Interviewer: The target is a bacterial cupin domain-containing protein: MTFDAINFNEKLAKFNDHWSPRVIAEMNDYQFKLAKVEGAFIWHQHDDTDEVFIVINGTLNIEFRDGKVTLNAGEMYVVPKGVEHKPIANNECHIMLVEPRGVINTGESHTGENNTGESHTGENNTGESHTRESDTGQSRNKLTAKNDVWI

The starting minibinder is: KAWADMTKDERIAATRNAKSDDEILQMFQAQAKEHNAKGEPLSDADREVLRAFLQKAKDNKVVRNVMFSVGNQNGIDLEEVLQ

Computed backbone of the complex, before any changes:
């Protein structure tokens, strides 16, 4: 066991790309990810998981279909599962995301493309291949998975 | 007309005619999610549509950064498409 604190700004200094979260720590099934963001992201939702936004530096707006929240440095917000939202930063903003391992930032497809229930919300909607694999717990995103990027 | 109902040429025309960053990204998200749901390699038609997005956003760093992020998360390597 090492006795070193994780310094967010030291980790943030190691990358410059936007909208590309880096995992800095895990706790149980949850990941803590740092990201640099600027401009408006896409509207998306996570059907099965809540998502935490924490602002480290700068200001993040999170738009909802029926409201918005503004987060300054030192502030946080929990977007409940199933709630469509759009993060927006007028200037480069540094954030931390906290969410379960395996969640993709663009959200899951919530149309009939995934026929097998909530644990496999990212599955396609063709019955033959997903019925055989969907309940085994073997792989989510088996055809499109991108490995976590640790920093 | 819904993105799913457009032909390749209709998608390219719609991309070229997009009037805002939000419109570009909404269409790109639809394209990327469609690819992810199929679970198949990019076709030549898909690559033509993706190249139209890249050309549309060539001078828009903010939109490009979001496109690359959305693409990567849906199994699209836009750097490879540029090759």
């Amino acid at each position: 066991m090492t006795f070193d604190a994780i310094n967010f700004n030291e980790k943030l200094a190691k990358f410059n790309d936007h909208w590309s979260p880096r995992v800095i720590a895990e706790m149980n099934d949850y990941q803590f990810k740092l990201a640099k963001v600027e401009g408006a992201f896409i509207w998306h939702q996570h059907d099965d998981t809540d998502e935490v936004f924490i602002v480290i530096n700068g200001t993040l707006n999170i738009e909802f279909r029926d409201g918005k929240v503004t987060l300054n440095a030192g502030e946080m917000y929990v977007v409940p599962k199933g709630v469509e939202h759009k993060p927006i930063a007028n200037n480069e903003c540094h954030i931390m995301l906290v969410e379960p391992r395996g969640v993709i930032n663009t959200g899951e497809s919530h149309t009939g493309e995934n026929n097998t229930g909530e644990s496999h919300t990212g599955e396609n909607n063709t019955g033959e291949s997903h019925t055989r694999e969907s309940d085994t717990g073997q792989s989510r995103n088996k055809l499109t998975a991108k490995n976590d990027v640790w920093i | 007309k819904a993105w799913a109902d457009m032909t390749k040429d209709e998608r390219i025309a719609a991309t070229r005619n997009a009037k805002s960053d939000d419109e570009i990204l909404q269409m790109f998200q639809a394209q990327a999610k469609e690819h992810n749901a199929k679970g198949e390699p990019l076709s030549d038609a898909d690559r033509e549509v993706l190249r139209a997005f890249l050309q549309k956003a060539k001078d828009n760093k903010v939109v490009r950064n979001v496109m690359f992020s959305v693409g990567n998360q849906n199994g699209i390597d836009l750097e490879e498409v540029l090759q």

Designer: Every structure and outcome here is computed; nothing is measured in an assay.

Interviewer: Assess whether the binder swap S69G damages binding.

Designer: It doesn't; predicted binding is stable. Ser69, on binder helix 4, rests against target Trp19 and hydrogen-bonds to its backbone. Glycine gives that up, but the binder shifts and gains contacts elsewhere, which may compensate. The starting design remains the parent sequence, our best so far.

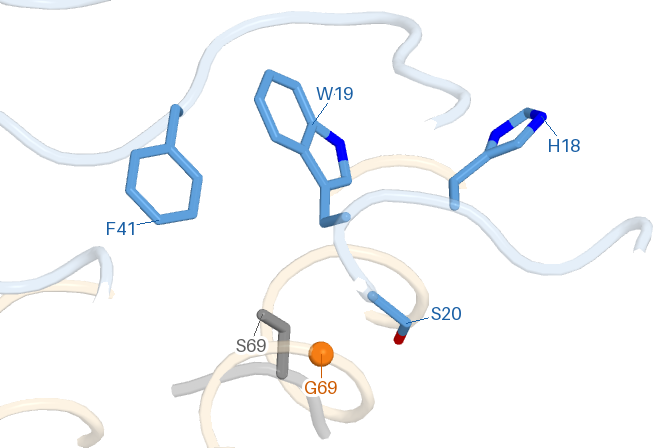
S69G near target His18, Trp19 and Ser20, with the old side chain gray, the new residue orange and the target blue. Only one of the repeated predictions is pictured each time, with dashes for its possible hydrogen bonds; the text follows the consensus of the predictions, so the two can differ.

Interviewer: Is G39N a gain-of-affinity swap?

Designer: No, predicted affinity is about unchanged. The pose shifts, but neither glycine nor asparagine in this binder loop keeps a steady contact with the target. The swap is left out.

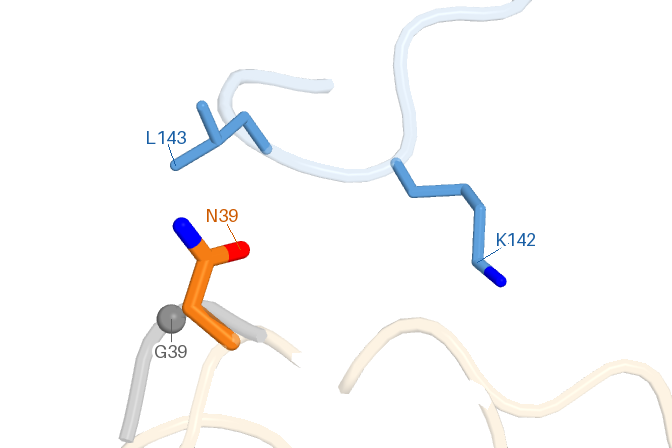
G39N with target Lys142 and Leu143.

Interviewer: Should Q29A/N36Y go into affinity maturation?

Designer: Yes; it is predicted to boost binding. Both swaps are on binder helix 2. Ala29 still touches target Ile42, though glutamine's hydrogen bond to the target's Trp43 backbone is gone. Asn36 has no steady partner, whereas Tyr36 lies against target Lys142 and Leu143 in a shifted pose. The broad ring plausibly adds buried surface, but this pair alone cannot assign the credit. It becomes the parent sequence.

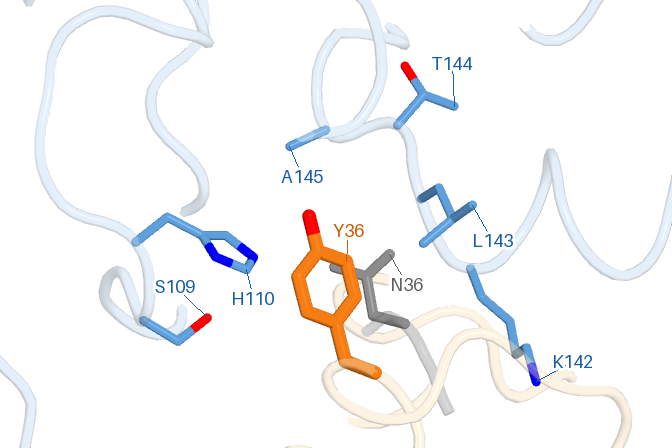
N36Y with target Lys142, Leu143 and Thr144.

Interviewer: Would G39L/Q73E help or hurt the interaction?

Designer: Neither, really, in the prediction. Binder Leu39 reaches target Leu143. On helix 4, Glu73 keeps glutamine's contacts with target Asn105 and Thr106, adding Ile104 and a hydrogen bond to the Asn105 backbone. The extra contacts bring no evident gain, so the parent sequence stays.

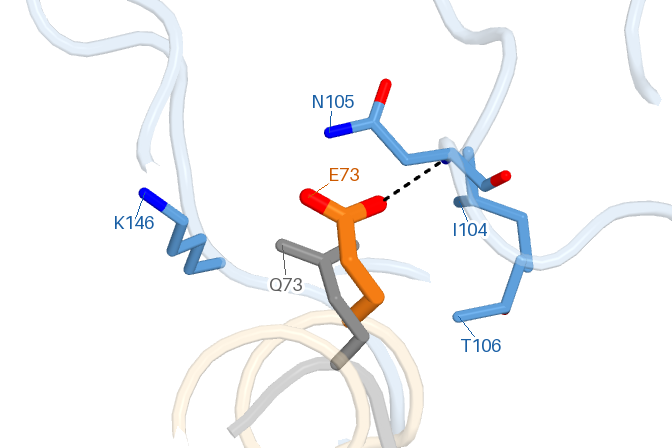
Q73E with target Ile104, Asn105 and Thr106.

Interviewer: Judge the D22E/V66R variant: does binding drop?

Designer: Yes, predicted binding drops sharply, and the variant cannot be placed reliably. In the parent sequence, Asp22 on helix 2 forms a salt bridge with target Lys86, and Val66 on helix 4 sits against target Trp19 and Phe41. A long, charged arginine probably suits those aromatic rings poorly, though glutamate's extra length could also matter. Neither swap is kept.

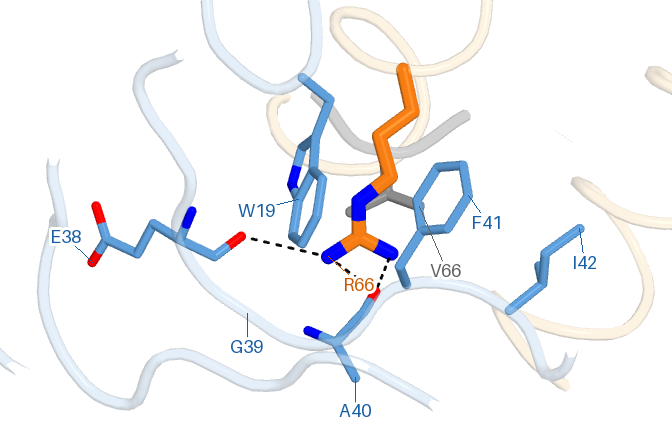
V66R with target Trp19, Glu38 and Phe41.

Interviewer: Indicate whether Y36N/V70A raises, lowers or preserves binding.

Designer: It greatly lowers modelled binding and is set aside. Binder Asn36 loses tyrosine's contacts with target Lys142 and Leu143. On helix 4, Val70 meets target Phe41, Ile42 and Thr106, while alanine only grazes the first two. Stripping nonpolar surface from both helices is the likely cost.

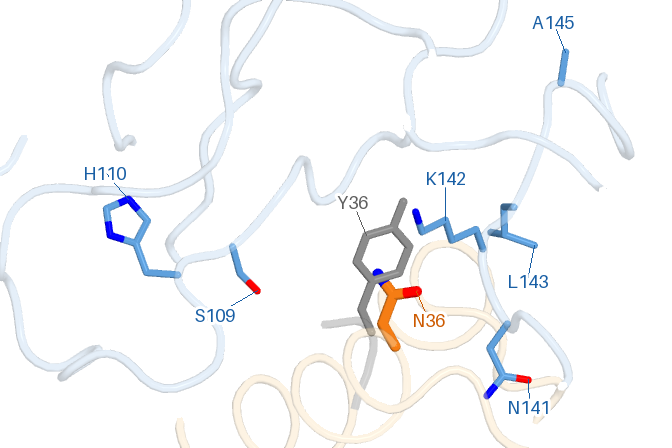
Y36N with target Lys142, Leu143 and Ala145.

Interviewer: Does P41G damage binding?

Designer: It doesn't; computed binding is stable. Glycine is more flexible than proline, but neither engages the target steadily from this binder loop. The parent sequence keeps proline.

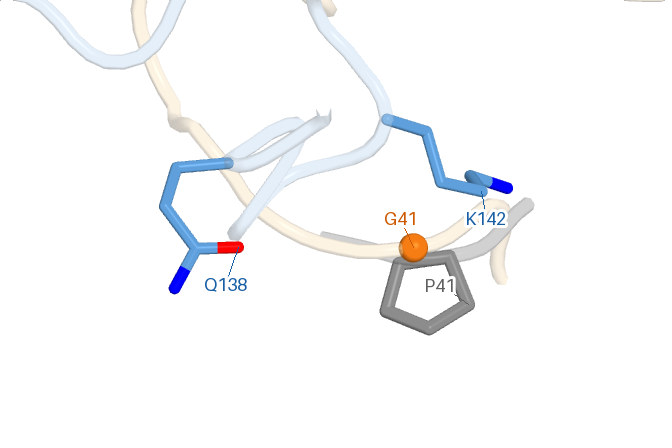
P41G with target Gln138 and Lys142.

Interviewer: Is Q26H/K33Q a gain-of-affinity variant?

Designer: No, it greatly reduces predicted affinity and leaves no trustworthy pose. On the parent sequence's helix 2, Gln26 has no steady partner, while Lys33 hydrogen-bonds to the backbone of target Thr106. A shorter, neutral glutamine may miss that bond, but the histidine could equally be responsible. Both are dropped.

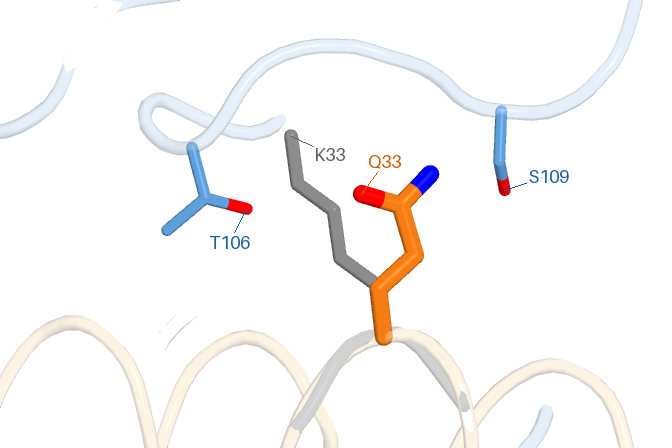
K33Q laid onto the earlier pose, with target Thr106 and Ser109.

Interviewer: Should S69G go into maturation on the current parent sequence?

Designer: Yes; here it is predicted to boost binding, and it is carried forward. Serine's contacts with target Trp19 go, the binder shifts, and the Gly69 backbone hydrogen-bonds to target Asn105. The same swap is neutral without Q29A/N36Y, so its value seems to depend on how the rest of the binder sits.

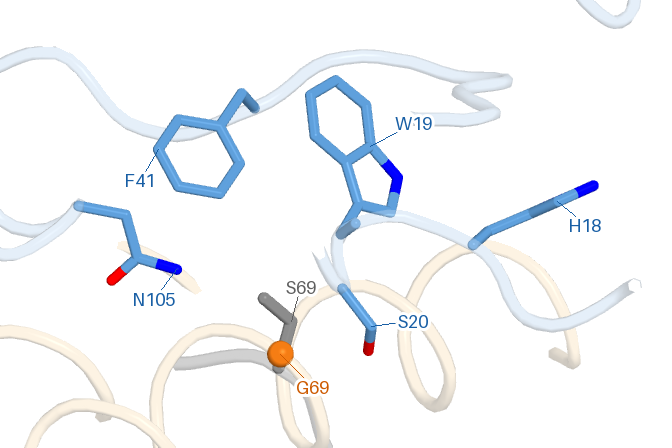
S69G with target Trp19, Phe41 and Asn105.

Interviewer: Would V66E help or hurt?

Designer: Hurt, and badly, by prediction; no dependable pose emerges. Binder Val66 offers a compact nonpolar surface to target Trp19 and Phe41. Glutamate would probably have to shed water from its charge to sit there, which is costly. Valine stays.

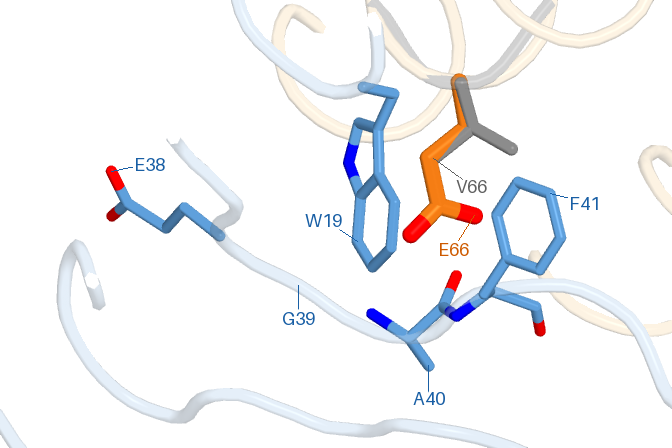
V66E laid onto the earlier pose, with target Trp19, Glu38 and Phe41.

Interviewer: Judge D22Y/N74S: does binding drop?

Designer: Yes, modelled binding drops steeply, and the binder's placement becomes uncertain. Tyrosine lacks the charge that pairs binder Asp22 with target Lys86. On helix 4, serine may be too short to replace Asn74's hydrogen bond to target Thr106. Either loss could contribute, and the parent sequence stands.

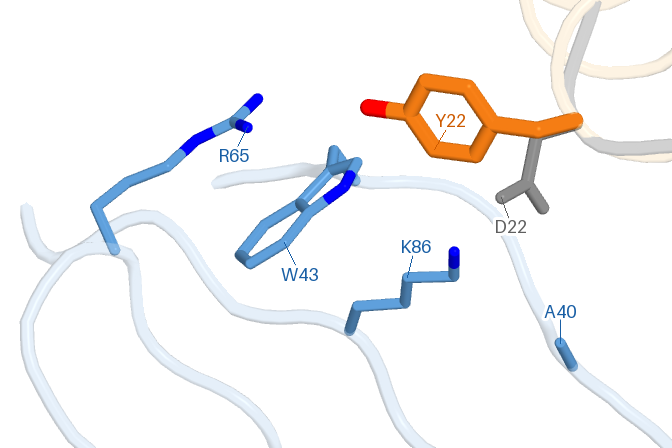
D22Y laid onto the earlier pose, with target Trp43, Arg65 and Lys86.

Interviewer: Does T15V raise, lower or preserve binding?

Designer: It lowers predicted binding, so threonine stays. Neither residue makes steady contact with the target from this spot on binder helix 1, and the contacts don't explain the result.

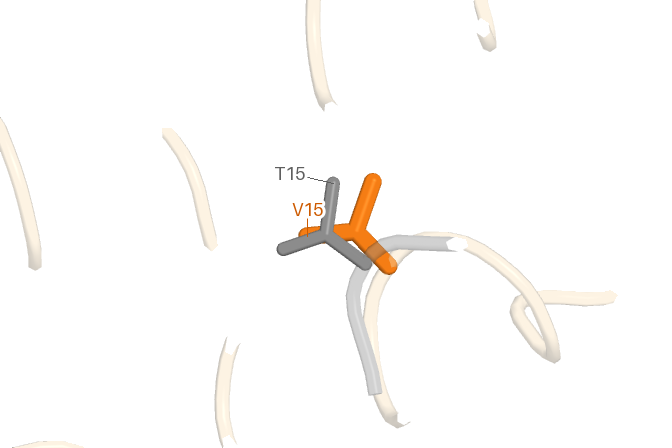
T15V, with no target residue close enough to draw.

Interviewer: Assess whether Y36N alone damages binding.

Designer: It does; computed binding suffers. Binder Tyr36 now leans on target Ile104, which asparagine hardly reaches. As the pose moves, binder Ala29 leaves target Ile42 and binder Gly69 loses its bond to target Asn105. This isolates a contribution from the tyrosine, which is retained.

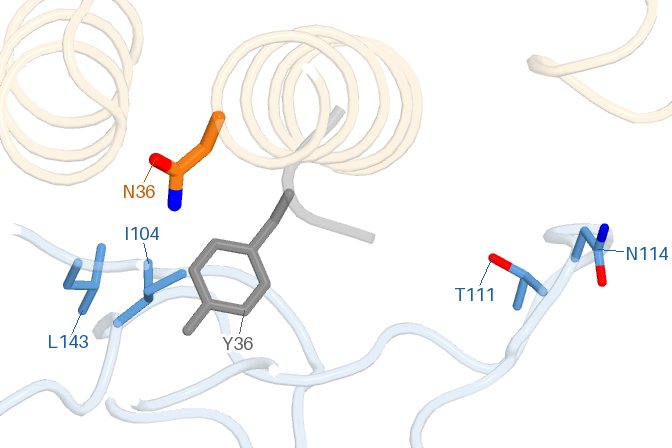
Y36N with target Ile104 and Leu143.

Interviewer: Is V70I a gain-of-affinity swap?

Designer: Yes, predicted affinity improves. Binder Val70 at this stage touches only target Phe41; isoleucine, one carbon larger, also reaches Ile42 and Thr106. Fuller packing on this largely nonpolar patch appears to outweigh losing binder Gly69's hydrogen bond. Ile70 joins the parent sequence.

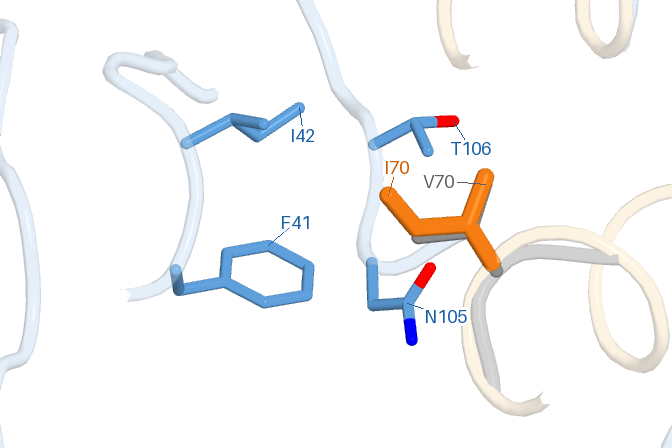
V70I with target Phe41, Ile42 and Thr106, the old binder laid onto the new pose.

Interviewer: Should G69L go into maturation?

Designer: No; it is predicted to undermine binding severely. Binder Gly69 only brushes target Trp19 and Ser20, while leucine presses against Trp19, Pro21 and Phe41. The pose shifts, however, and binder Asn74 loses its bond to target Thr106. The bulk probably keeps helix 4 from seating well, despite the added contacts.

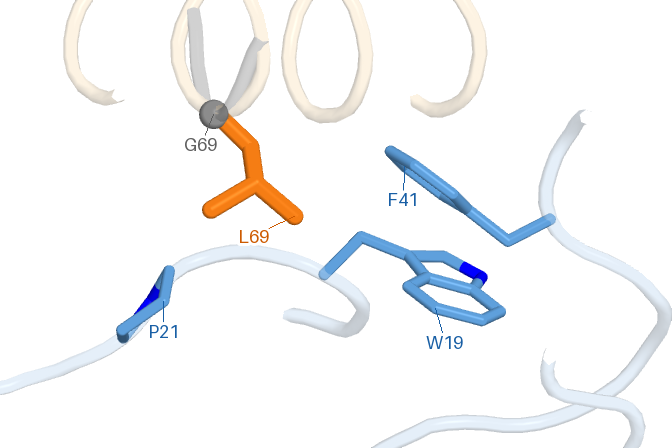
G69L with target Trp19, Pro21 and Phe41, the old binder laid onto the new pose.

Interviewer: Would I24L/N74L help or hurt?

Designer: Help, according to the prediction. Binder position 24, on helix 2, has no steady target contact either way. Leu74 trades the hydrogen bond to target Thr106 for nonpolar contact with Ile104. In the adjusted pose, binder Gln26 bonds to the target's Trp43 backbone and binder Gln73 reaches Ile104, though binder Ile70 leaves target Ile42. Covering Ile104 may explain the gain, but neither swap is isolated. Both enter the parent sequence.

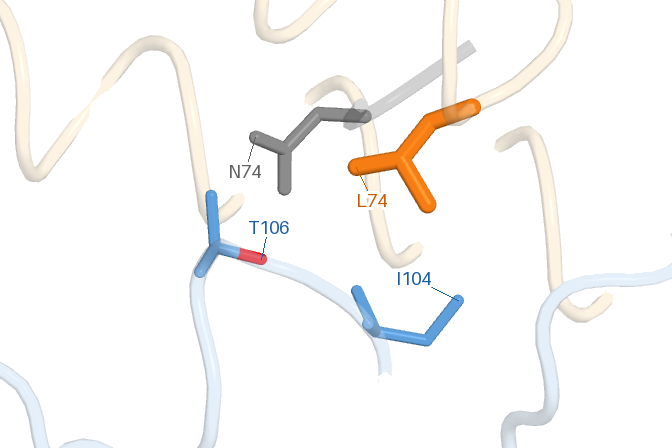
N74L with target Ile104 and Thr106.

Interviewer: Judge N65D: does binding drop?

Designer: No, predicted binding holds steady. Asn65 on binder helix 4 skims target His18 and Trp19, and aspartate settles against His18 as the pose shifts. That closer contact brings no clear benefit, so asparagine stays.

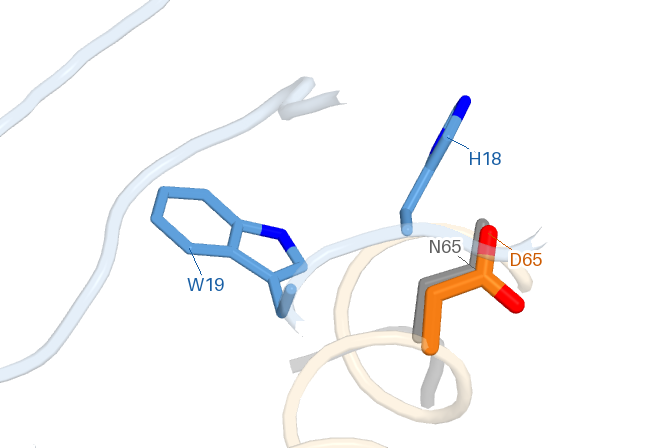
N65D with target His18 and Trp19.

Interviewer: Indicate whether Q26V raises, lowers or preserves binding.

Designer: It preserves modelled binding. Binder Gln26 lies against target Ile42 and bonds to the Trp43 backbone, whereas valine scarcely reaches Ile42. That hydrogen bond looks dispensable, but with nothing gained, the parent sequence is unchanged.

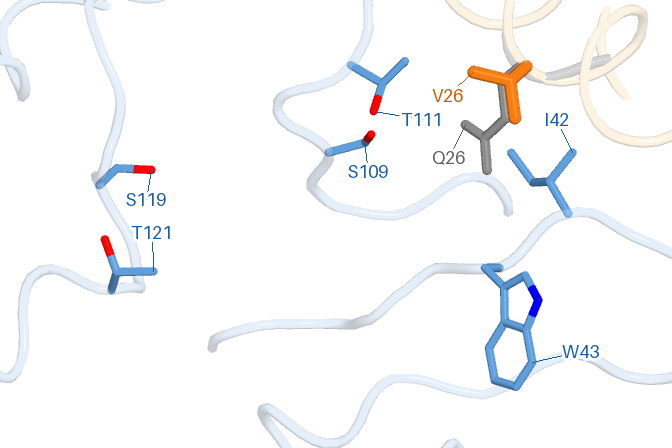
Q26V with target Ile42 and Trp43.

Interviewer: Assess whether D22K/V66A damages binding.

Designer: It does; predicted binding suffers heavily, with no credible pose. Binder Lys22 would put a positive charge by target Lys86 in place of the salt bridge, and Ala66 would cover less of target Trp19 and Phe41. Both are plausible causes, and neither swap is kept.

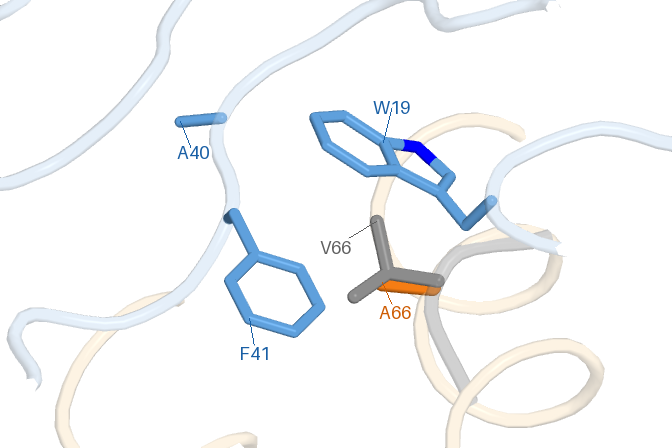
V66A laid onto the earlier pose, with target Trp19, Ala40 and Phe41.

Interviewer: Which variant ranks best overall?

Designer: The one carrying I24L/Q29A/N36Y/S69G/V70I/N74L. It is predicted to bind far better than the start, with a confidently modelled interface.

Its sequence is: KAWADMTKDERIAATRNAKSDDELLQMFAAQAKEHYAKGEPLSDADREVLRAFLQKAKDNKVVRNVMFGIGNQLGIDLEEVLQ

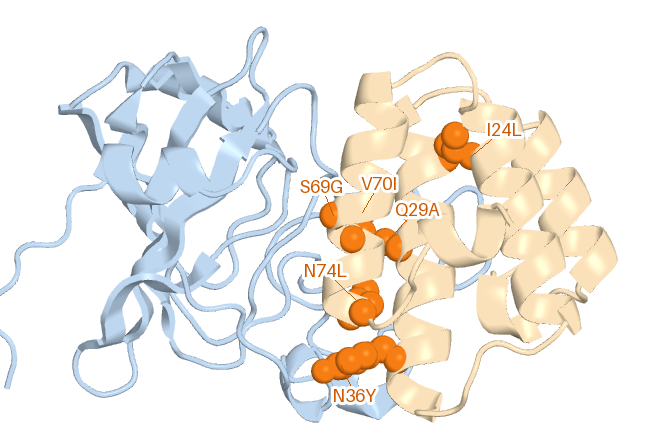
The final complex, with the target pale blue, the binder pale orange and side chains that differ from the start as orange spheres.

Interviewer: What does this target want from a binder?

Designer: The predictions favor well-fitted nonpolar side chains on two target patches. Against target Trp19 and Phe41, binder helix 4 does best with valine at 66, and with isoleucine at 70 spanning target Phe41 and Thr106. Around target Ile104 and Leu143, they favor tyrosine at binder position 36, which in the final model also hydrogen-bonds to the backbones of target Thr144 and Lys146. Binder Leu74 joins it on Ile104, though its benefit is seen only alongside Leu24. Binder position 69 is best kept tiny, with glycine preferred once Ala29 and Tyr36 are present.

Among polar contacts, they favor keeping binder Asp22 opposite target Lys86, and binder Lys33 by the backbone of target Thr106 and Gly107, although the evidence for both comes from paired swaps. Binder positions 39, 41, 65 and 73 tolerate the swaps tried, and 26 accepts valine.

They argue against charge at binder position 66, bulk at 69, valine at 15, and shrinking 36, alone or together with 70. An added contact is no guarantee of better predicted binding; the side chain also has to suit the space and chemistry it faces.